Q: The target is a tetratricopeptide repeat protein from the Bacteroidota/Chlorobiota group: MGKRAESNGTEIALFPSFFEVIMDEFFQYEDMFKSQDEIALENAVNNAIVHFQNQDFAASLPFIVEAIEICEKFGIGIPNLFLMKAFAEMQTGKLADALNSINMEIAYFPTNTRAYELKSEIEALNSGQGIF

The starting nanobody, numbered sequentially along its chain: QVQLVESGGGLVQAGGSLRLSCAASESTDSFANMGWFRQAPGPEREFVATILVFADIPYYRNSVKGRFTISRDNAKNTVYLQMNNMKPEDTAVYYCAASRRYSGTDPDGFDYWGQGTQVTVSS

Modelled complex:
């Protein structure tokens, strides 16, 4: 463990956070990609998460896209990165984009059951568009 | 079959603290959302705190922000609610809930529920 959360003055053993999961997956290749790409990925992921925490999903999207582009430059698939993109697109009403993004997650990680669940929700929203 | 079991409820004085636990029968990573809802006498269940599991991001009802903290210990299949600076208005039955859907704060979007644990805040 070794990771710690700060919340309201209480120390709690923290996570792995999604941020750390992404960076840990990327750093498996760290001897190959040390300098500016590592910093750029770290900044993009951190900014995306900050906007997620504020429920500003539209603002998170450019940073999620940047993180994806960095990972794709090096042929690295990171679980849930396209899922994050799909979730933000769903929350902002961009349902066609959300379907494309979740299909990319499934293509990279066909055993990610969370991706199939999110896909079903996006499809339900898309077919029931007049209900909202 | 998913089971959620709450513990840690009880009587506390106003200004006090209480920690609720919710033990799940499977890994908490299997859910899209987990969280806590509460029901006072009469009104419907209200959102208290949820966690978006894949991103480990918490969301709180405005009236509990800064006082309550949701956290997750996946090694123990457990979700916690730390409740500090408690008020008589926090008196309710607290329910742990989980969903494989990305439903946000709407209780109708949660598929699995615990039996509830009573929390009573005396003045």
């Amino acid at each position: 463990m070794g990771k710690r959360a700060e919340s309201n003055g209480t120390e709690i053993a923290l996570f792995p956070s999604f941020f750390e999961v992404i960076m840990d997956e990327f750093f498996q290749y760290e001897d190959m990609f040390k300098s500016q790409d590592e910093i750029a990925l770290e900044n993009a992921v951190n900014n995306a998460i900050v906007h997620f925490q504020n429920q500003d999903f539209a603002a998170s999207l450019p940073f999620i896209v940047e993180a994806i582009e960095i990972c794709e430059k090096f042929g690295i698939g990171i679980p849930n990165l396209f899922l994050m993109k799909a979730f933000a697109e769903m929350q902002t009403g961009k349902l066609a984009d959300a379907l494309n993004s979740i299909n990319m997650e499934i293509a990279y990680f066909p055993t990610n059951t969370r991706a199939y669940e999110l896909k079903s929700e996006i499809e339900a929203l898309n077919s029931g568009q007049g209900i909202f | 079959q998913v089971q959620l079991v709450e513990s840690g409820g009880g009587l506390v004085q106003a200004g006090g603290s209480l920690r609720l636990s919710c033990a799940a029968s499977e890994s908490t990573d299997s859910f899209a959302n987990m969280g806590w809802f509460r029901q006072a006498p009469g009104p419907e269940r209200e959102f208290v705190a949820t966690i978006l599991v894949f991103a480990d991001i918490p969301y709180y009802r405005n009236s509990v922000k800064g006082r309550f903290t949701i956290s997750r210990d996946n090694a123990k299949n457990t979700v916690y609610l730390q409740m500090n600076n408690m008020k008589p208005e926090d008196t309710a039955v607290y329910y742990c809930a989980a969903s494989r859907r990305y439903s946000g704060t709407d209780p109708d979007g949660f598929d699995y529920w615990g039996q509830g644990t009573q929390v009573t805040v005396s003045s």

A: Every structure and binding outcome here is a computer prediction, not a measurement.

Q: The first trial puts tyrosine in place of the binder's Arg101, in CDR3. Is it predicted to bind worse than the template, meaning the best design so far?

A: Yes, far worse. Arg101 rests against the target's Glu121, while the tyrosine variant has no reliable pose. A flexible, positive side chain probably suits that acidic neighbor better than a neutral ring does.

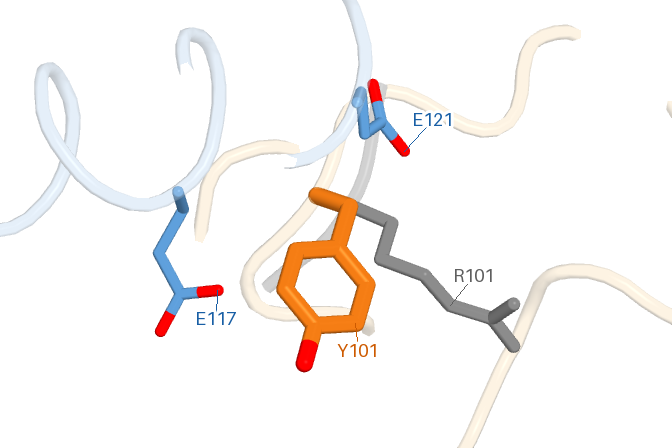
Tyrosine (orange) in place of Arg101 (gray), overlaid on the earlier pose, with the target's Glu117 and Glu121 (blue). These views use one predicted model apiece and draw its polar contacts as dashes; the text follows the consensus of the predictions, so the two can differ.

Q: Up, down or flat: predicted binding with valine in place of Leu52, in CDR2?

A: Down. The binder's Leu52 packs against the target's Phe52 and Phe87. Valine is also hydrophobic but may be too short to reach those rings, and the complex cannot be placed with confidence.

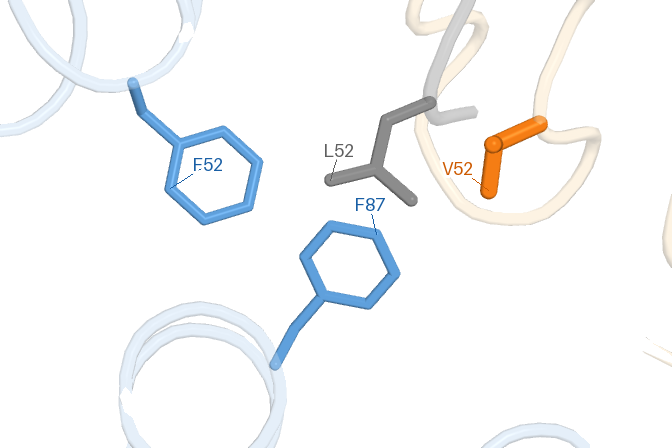
Valine in place of Leu52, with the target's Phe52 and Phe87.

Q: What is histidine in place of Tyr102, in CDR3, likely to do to binding?

A: Likely diminish it greatly. Tyr102 lies against the target's Phe87, Leu118 and Glu121, and also makes a backbone hydrogen bond to Glu121. Histidine gives no dependable pose, perhaps because its smaller, more polar ring covers that largely hydrophobic patch poorly.

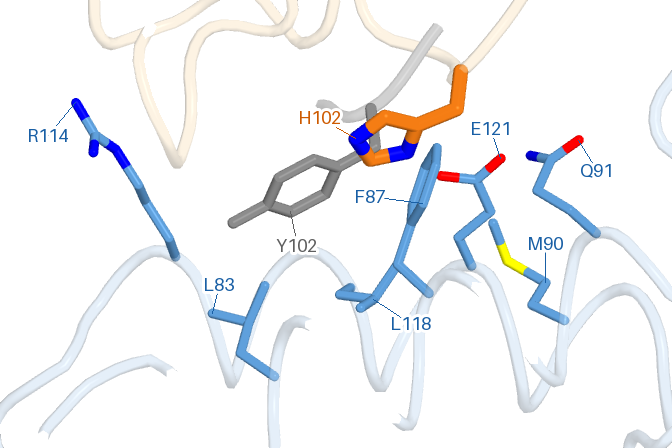
Histidine in place of Tyr102, with target residues including Phe87, Leu118 and Glu121.

Q: Is predicted binding better with aspartate in place of Phe31, in CDR1, or not?

A: Not better, and in fact far worse. Phe31 only grazes the target's Arg114. An acid might seem a natural partner for that arginine, yet no convincing complex emerges. Such a faint original contact does not explain the loss.

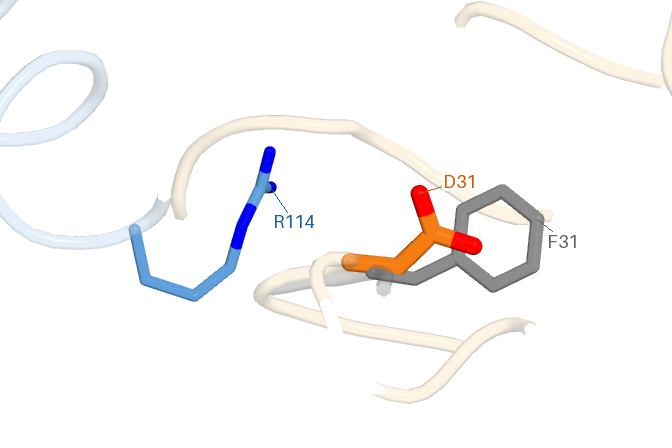
Aspartate in place of Phe31, overlaid on the earlier pose, with the target's Arg114.

Q: Is the variant with serine in place of Phe31 expected to bind worse than the template?

A: Yes, much worse, and its placement is again uncertain. Serine is neutral, so charge alone cannot account for both results. The phenylalanine ring may support the shape of the binder's own loop, which would matter more than its light touch on the target.

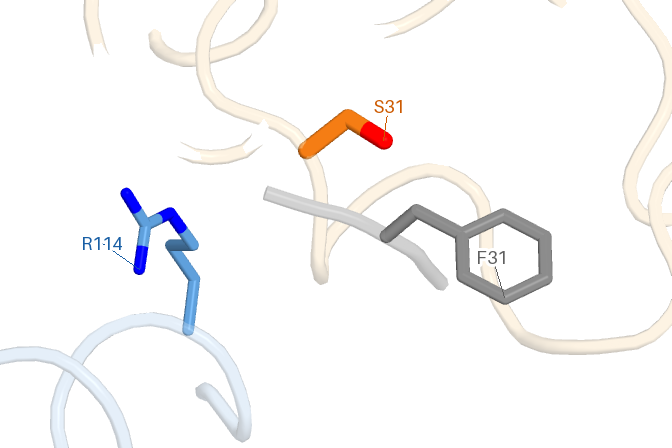
Serine in place of Phe31, with the target's Arg114.

Q: With aspartate in place of Tyr59, in CDR2, does computed binding go up, down or stay flat?

A: Sharply down. Tyr59 hydrogen-bonds to the backbone of the target's Phe52 and leans on its Gln55. The variant finds no clear pose. Aspartate is presumably too short to make that bond, and it offers no ring for packing.

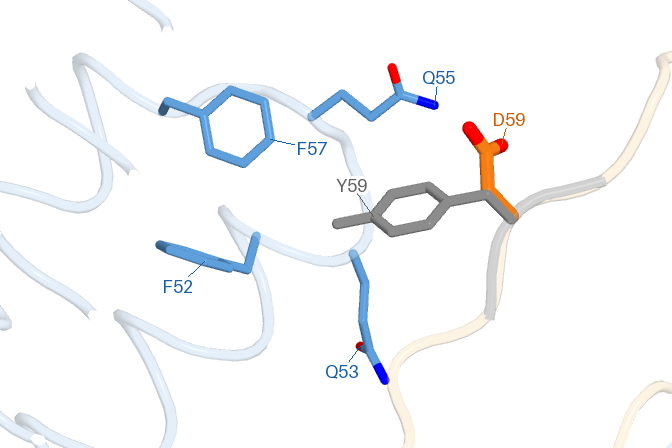
Aspartate in place of Tyr59, overlaid on the earlier pose, with the target's Phe52, Gln53, Gln55 and Phe57.

Q: What is the likely effect on binding of arginine in place of Thr105, in CDR3?

A: It likely enhances it. Thr105 has no lasting contact with the target, whereas the longer arginine hydrogen-bonds to the target's Gln55. That reach plausibly explains the gain, even though the binder's Arg72 now sits near the like-charged Arg114 of the target. This variant becomes the template.

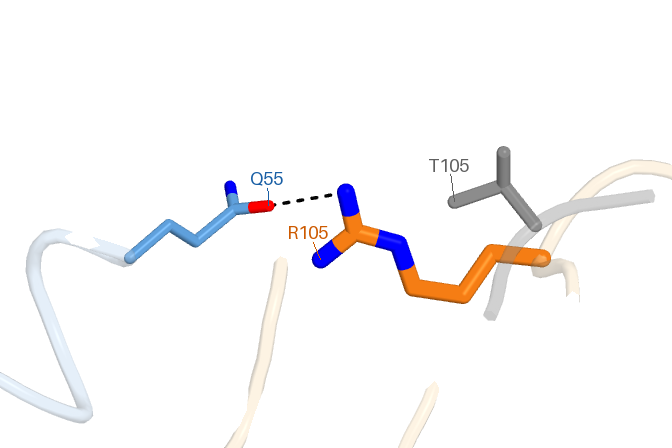
Arginine in place of Thr105, with the target's Gln55.

Q: Does isoleucine in place of Ala55, in CDR2, improve predicted binding, or not?

A: It does not. It is far worse. Ala55 sits against the target's Phe18, and with isoleucine the pose is unresolved. In this arrangement there may be too little room for a bulkier, branched side chain.

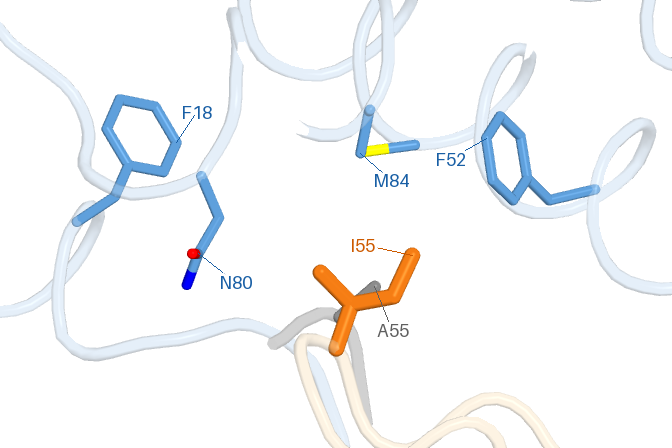
Isoleucine in place of Ala55, with the target's Phe18, Phe52, Asn80 and Met84.

Q: Is glycine in place of Tyr102 predicted to be worse for binding than the template?

A: Yes, by a wide margin, with no trustworthy pose. Glycine could in principle keep the backbone bond to the target's Glu121, but has no side chain to cover its Phe87 and Leu118. Together with the histidine result, this suggests that the large ring matters.

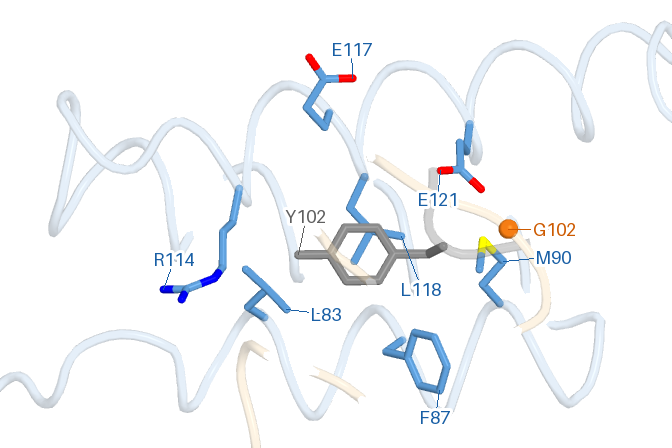
Glycine in place of Tyr102, overlaid on the earlier pose, with target residues including Phe87, Leu118 and Glu121.

Q: Up, down or flat: modelled binding with tryptophan in place of Leu52?

A: Far down. Leucine's packing on the target's Phe52 and Phe87 gives way to an uncertain placement. Where valine seems too small, tryptophan is probably too large, so hydrophobic character alone appears insufficient.

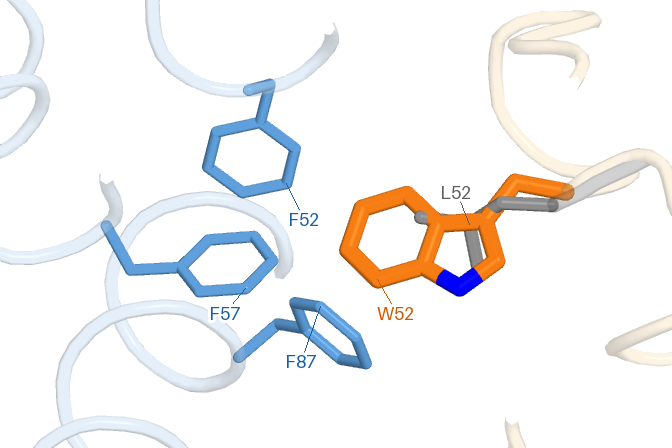
Tryptophan in place of Leu52, overlaid on the earlier pose, with the target's Phe52, Phe57 and Phe87.

Q: What is glutamine in place of Leu52 likely to do to binding?

A: Likely weaken it severely, and no firm pose is found. Glutamine is close to leucine in size, but it would set a polar amide against the target's phenylalanines. Shedding water there without a good hydrogen-bonding partner is probably costly.

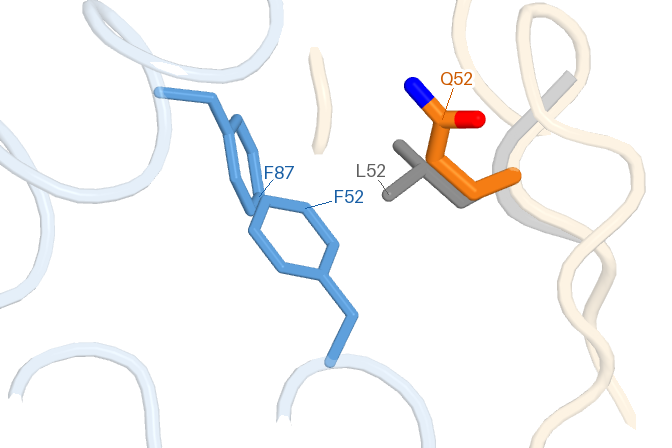
Glutamine in place of Leu52, overlaid on the earlier pose, with the target's Phe52 and Phe87.

Q: Is expected binding better with serine in place of Asp29, in CDR1, or not?

A: Not better, but about the same. In the template, Asp29 makes a salt bridge and a backbone hydrogen bond with the target's Arg114, which serine merely brushes. The binder's Phe54 also loses its packing on Arg114.

In exchange, the binder's Ser30 gains a backbone hydrogen bond to that arginine, its Tyr102 packs on the target's Glu117, and its Arg72 is no longer close to Arg114's positive charge. These shifts may cancel out. The template keeps Asp29.

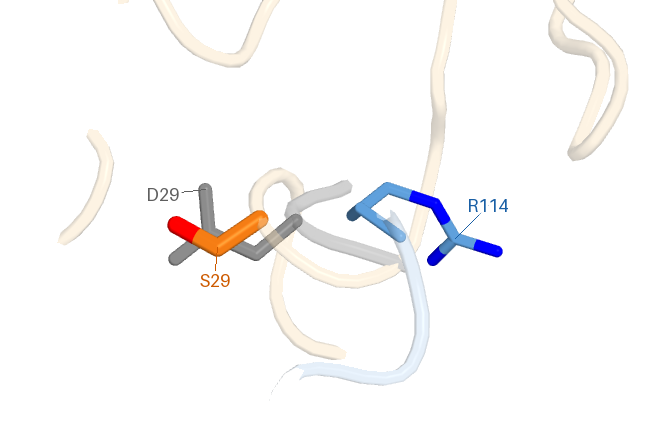
Serine in place of Asp29, with the target's Arg114.

Q: Is the variant with tryptophan in place of Asn33, in CDR1, predicted to bind worse than the template?

A: No, it is better. Asn33 makes no consistent contact, while tryptophan packs on the target's Phe87, probably adding useful aromatic surface beside the binder's Leu52 and Tyr102. Elsewhere, the binder's Tyr59 gains packing on the target's Phe52, Tyr102 stops packing on Glu121, and Arg72 no longer sits close to the target's Arg114. Trp33 joins Arg105 in the template.

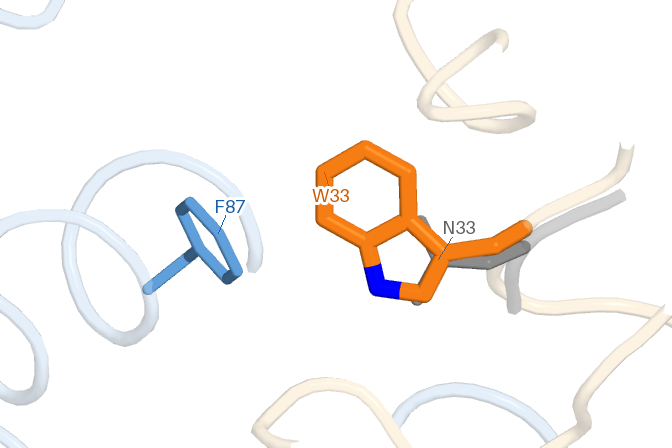
Tryptophan in place of Asn33, with the target's Phe87.

Q: Is predicted binding up, down or flat with glutamine in place of Phe54, in CDR2?

A: Steeply down. The binder's Phe54 now nestles against the target's Asn80, Leu83, Met84 and Arg114. The glutamine variant has no well-defined pose, likely because a slender polar chain cannot match a flat hydrophobic ring against the leucine and methionine.

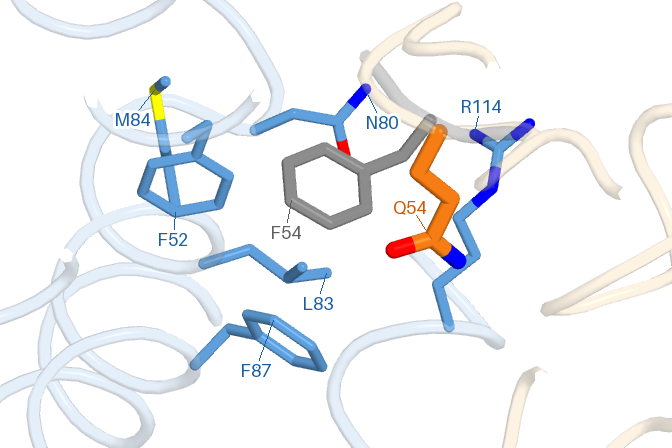
Glutamine in place of Phe54, overlaid on the earlier pose, with target residues including Asn80, Leu83, Met84 and Arg114.

Q: What is tyrosine in place of Asp29 likely to do to binding?

A: Likely reduce it greatly. Aspartate's salt bridge and backbone bond to the target's Arg114 give way to an unreliable pose. Serine also lacks the charge and is tolerated, so the ring's bulk is the more plausible cause, although the template has since gained Trp33.

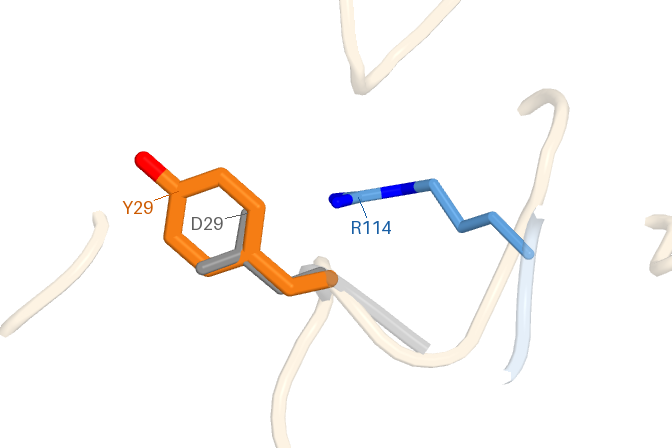
Tyrosine in place of Asp29, overlaid on the earlier pose, with the target's Arg114.

Q: Is computed binding better with methionine in place of Leu52, or not?

A: Not better. It is far worse, with no credible placement. Methionine is hydrophobic and similar in volume, but unbranched and more flexible. Alongside valine, tryptophan and glutamine, it suggests that the target's Phe52 and Phe87 favor leucine's particular shape.

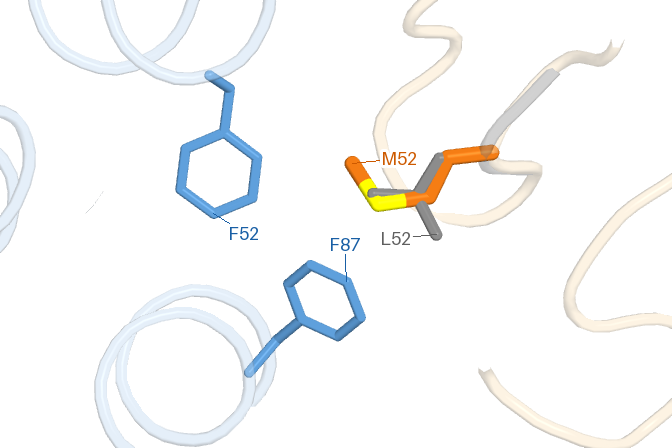
Methionine in place of Leu52, overlaid on the earlier pose, with the target's Phe52 and Phe87.

Q: On the current template, is isoleucine in place of Ala55 predicted to bind worse?

A: No, it is better, and it is kept. Ala55 no longer has a stable contact with the target's Phe18 or any other target residue. Isoleucine lightly touches the target's Met84, while the binder's Ile57 loses its packing on the target's Ile49. These small changes do not fully explain the gain.

The same substitution is strongly unfavorable in the earlier template, which differs only in lacking Trp33. The tryptophan may shift the fit enough to make room.

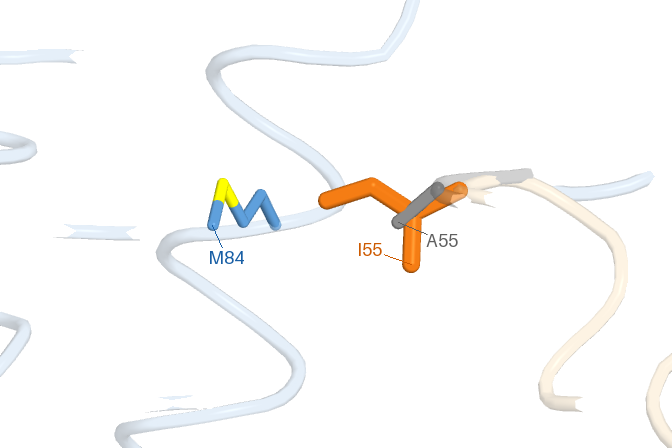
Isoleucine in place of Ala55, with the target's Met84.

Q: Which design is best overall?

A: The one carrying Trp33, Ile55 and Arg105. It is predicted to bind far better than the starting nanobody, and its interface is modelled with confidence.

Its sequence: QVQLVESGGGLVQAGGSLRLSCAASESTDSFAWMGWFRQAPGPEREFVATILVFIDIPYYRNSVKGRFTISRDNAKNTVYLQMNNMKPEDTAVYYCAASRRYSGRDPDGFDYWGQGTQVTVSS

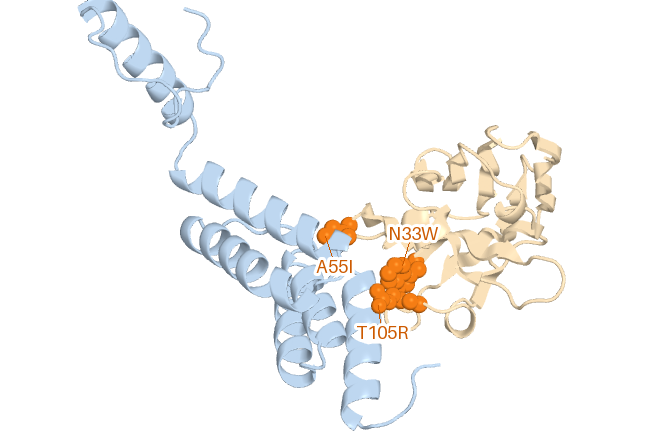
The final complex, with the target in pale blue, the binder in pale orange and the side chains that differ from the start as orange spheres.

Q: What does this target want from a binder?

A: The predictions favor well-fitted hydrophobic side chains against its helices. On the binder, that means leucine at 52 against the target's Phe52 and Phe87, tryptophan at 33 on Phe87, phenylalanine at 54 on Leu83 and Met84, and tyrosine at 102 over Phe87 and Leu118. The binder's Ile57 adds packing on the target's Phe52 and Gln53.

Polar contacts complete the modelled interface. The binder's Tyr59 bonds to the backbone of the target's Phe52, and its Arg101, Tyr102 and Ser103 engage the target's Glu121. The binder's Asp29 pairs with Arg114, though serine does about as well where tried. Arginine is favored at binder position 105, although its bond to the target's Gln55 is not among the final design's main contacts, and isoleucine at 55 helps only with Trp33 present.

The predictions argue against replacing the binder's Leu52, putting tyrosine at 29 or 101, or trading its rings at 54, 59 and 102 for smaller or more polar groups. The same caution applies to Phe31, however little of the target it touches.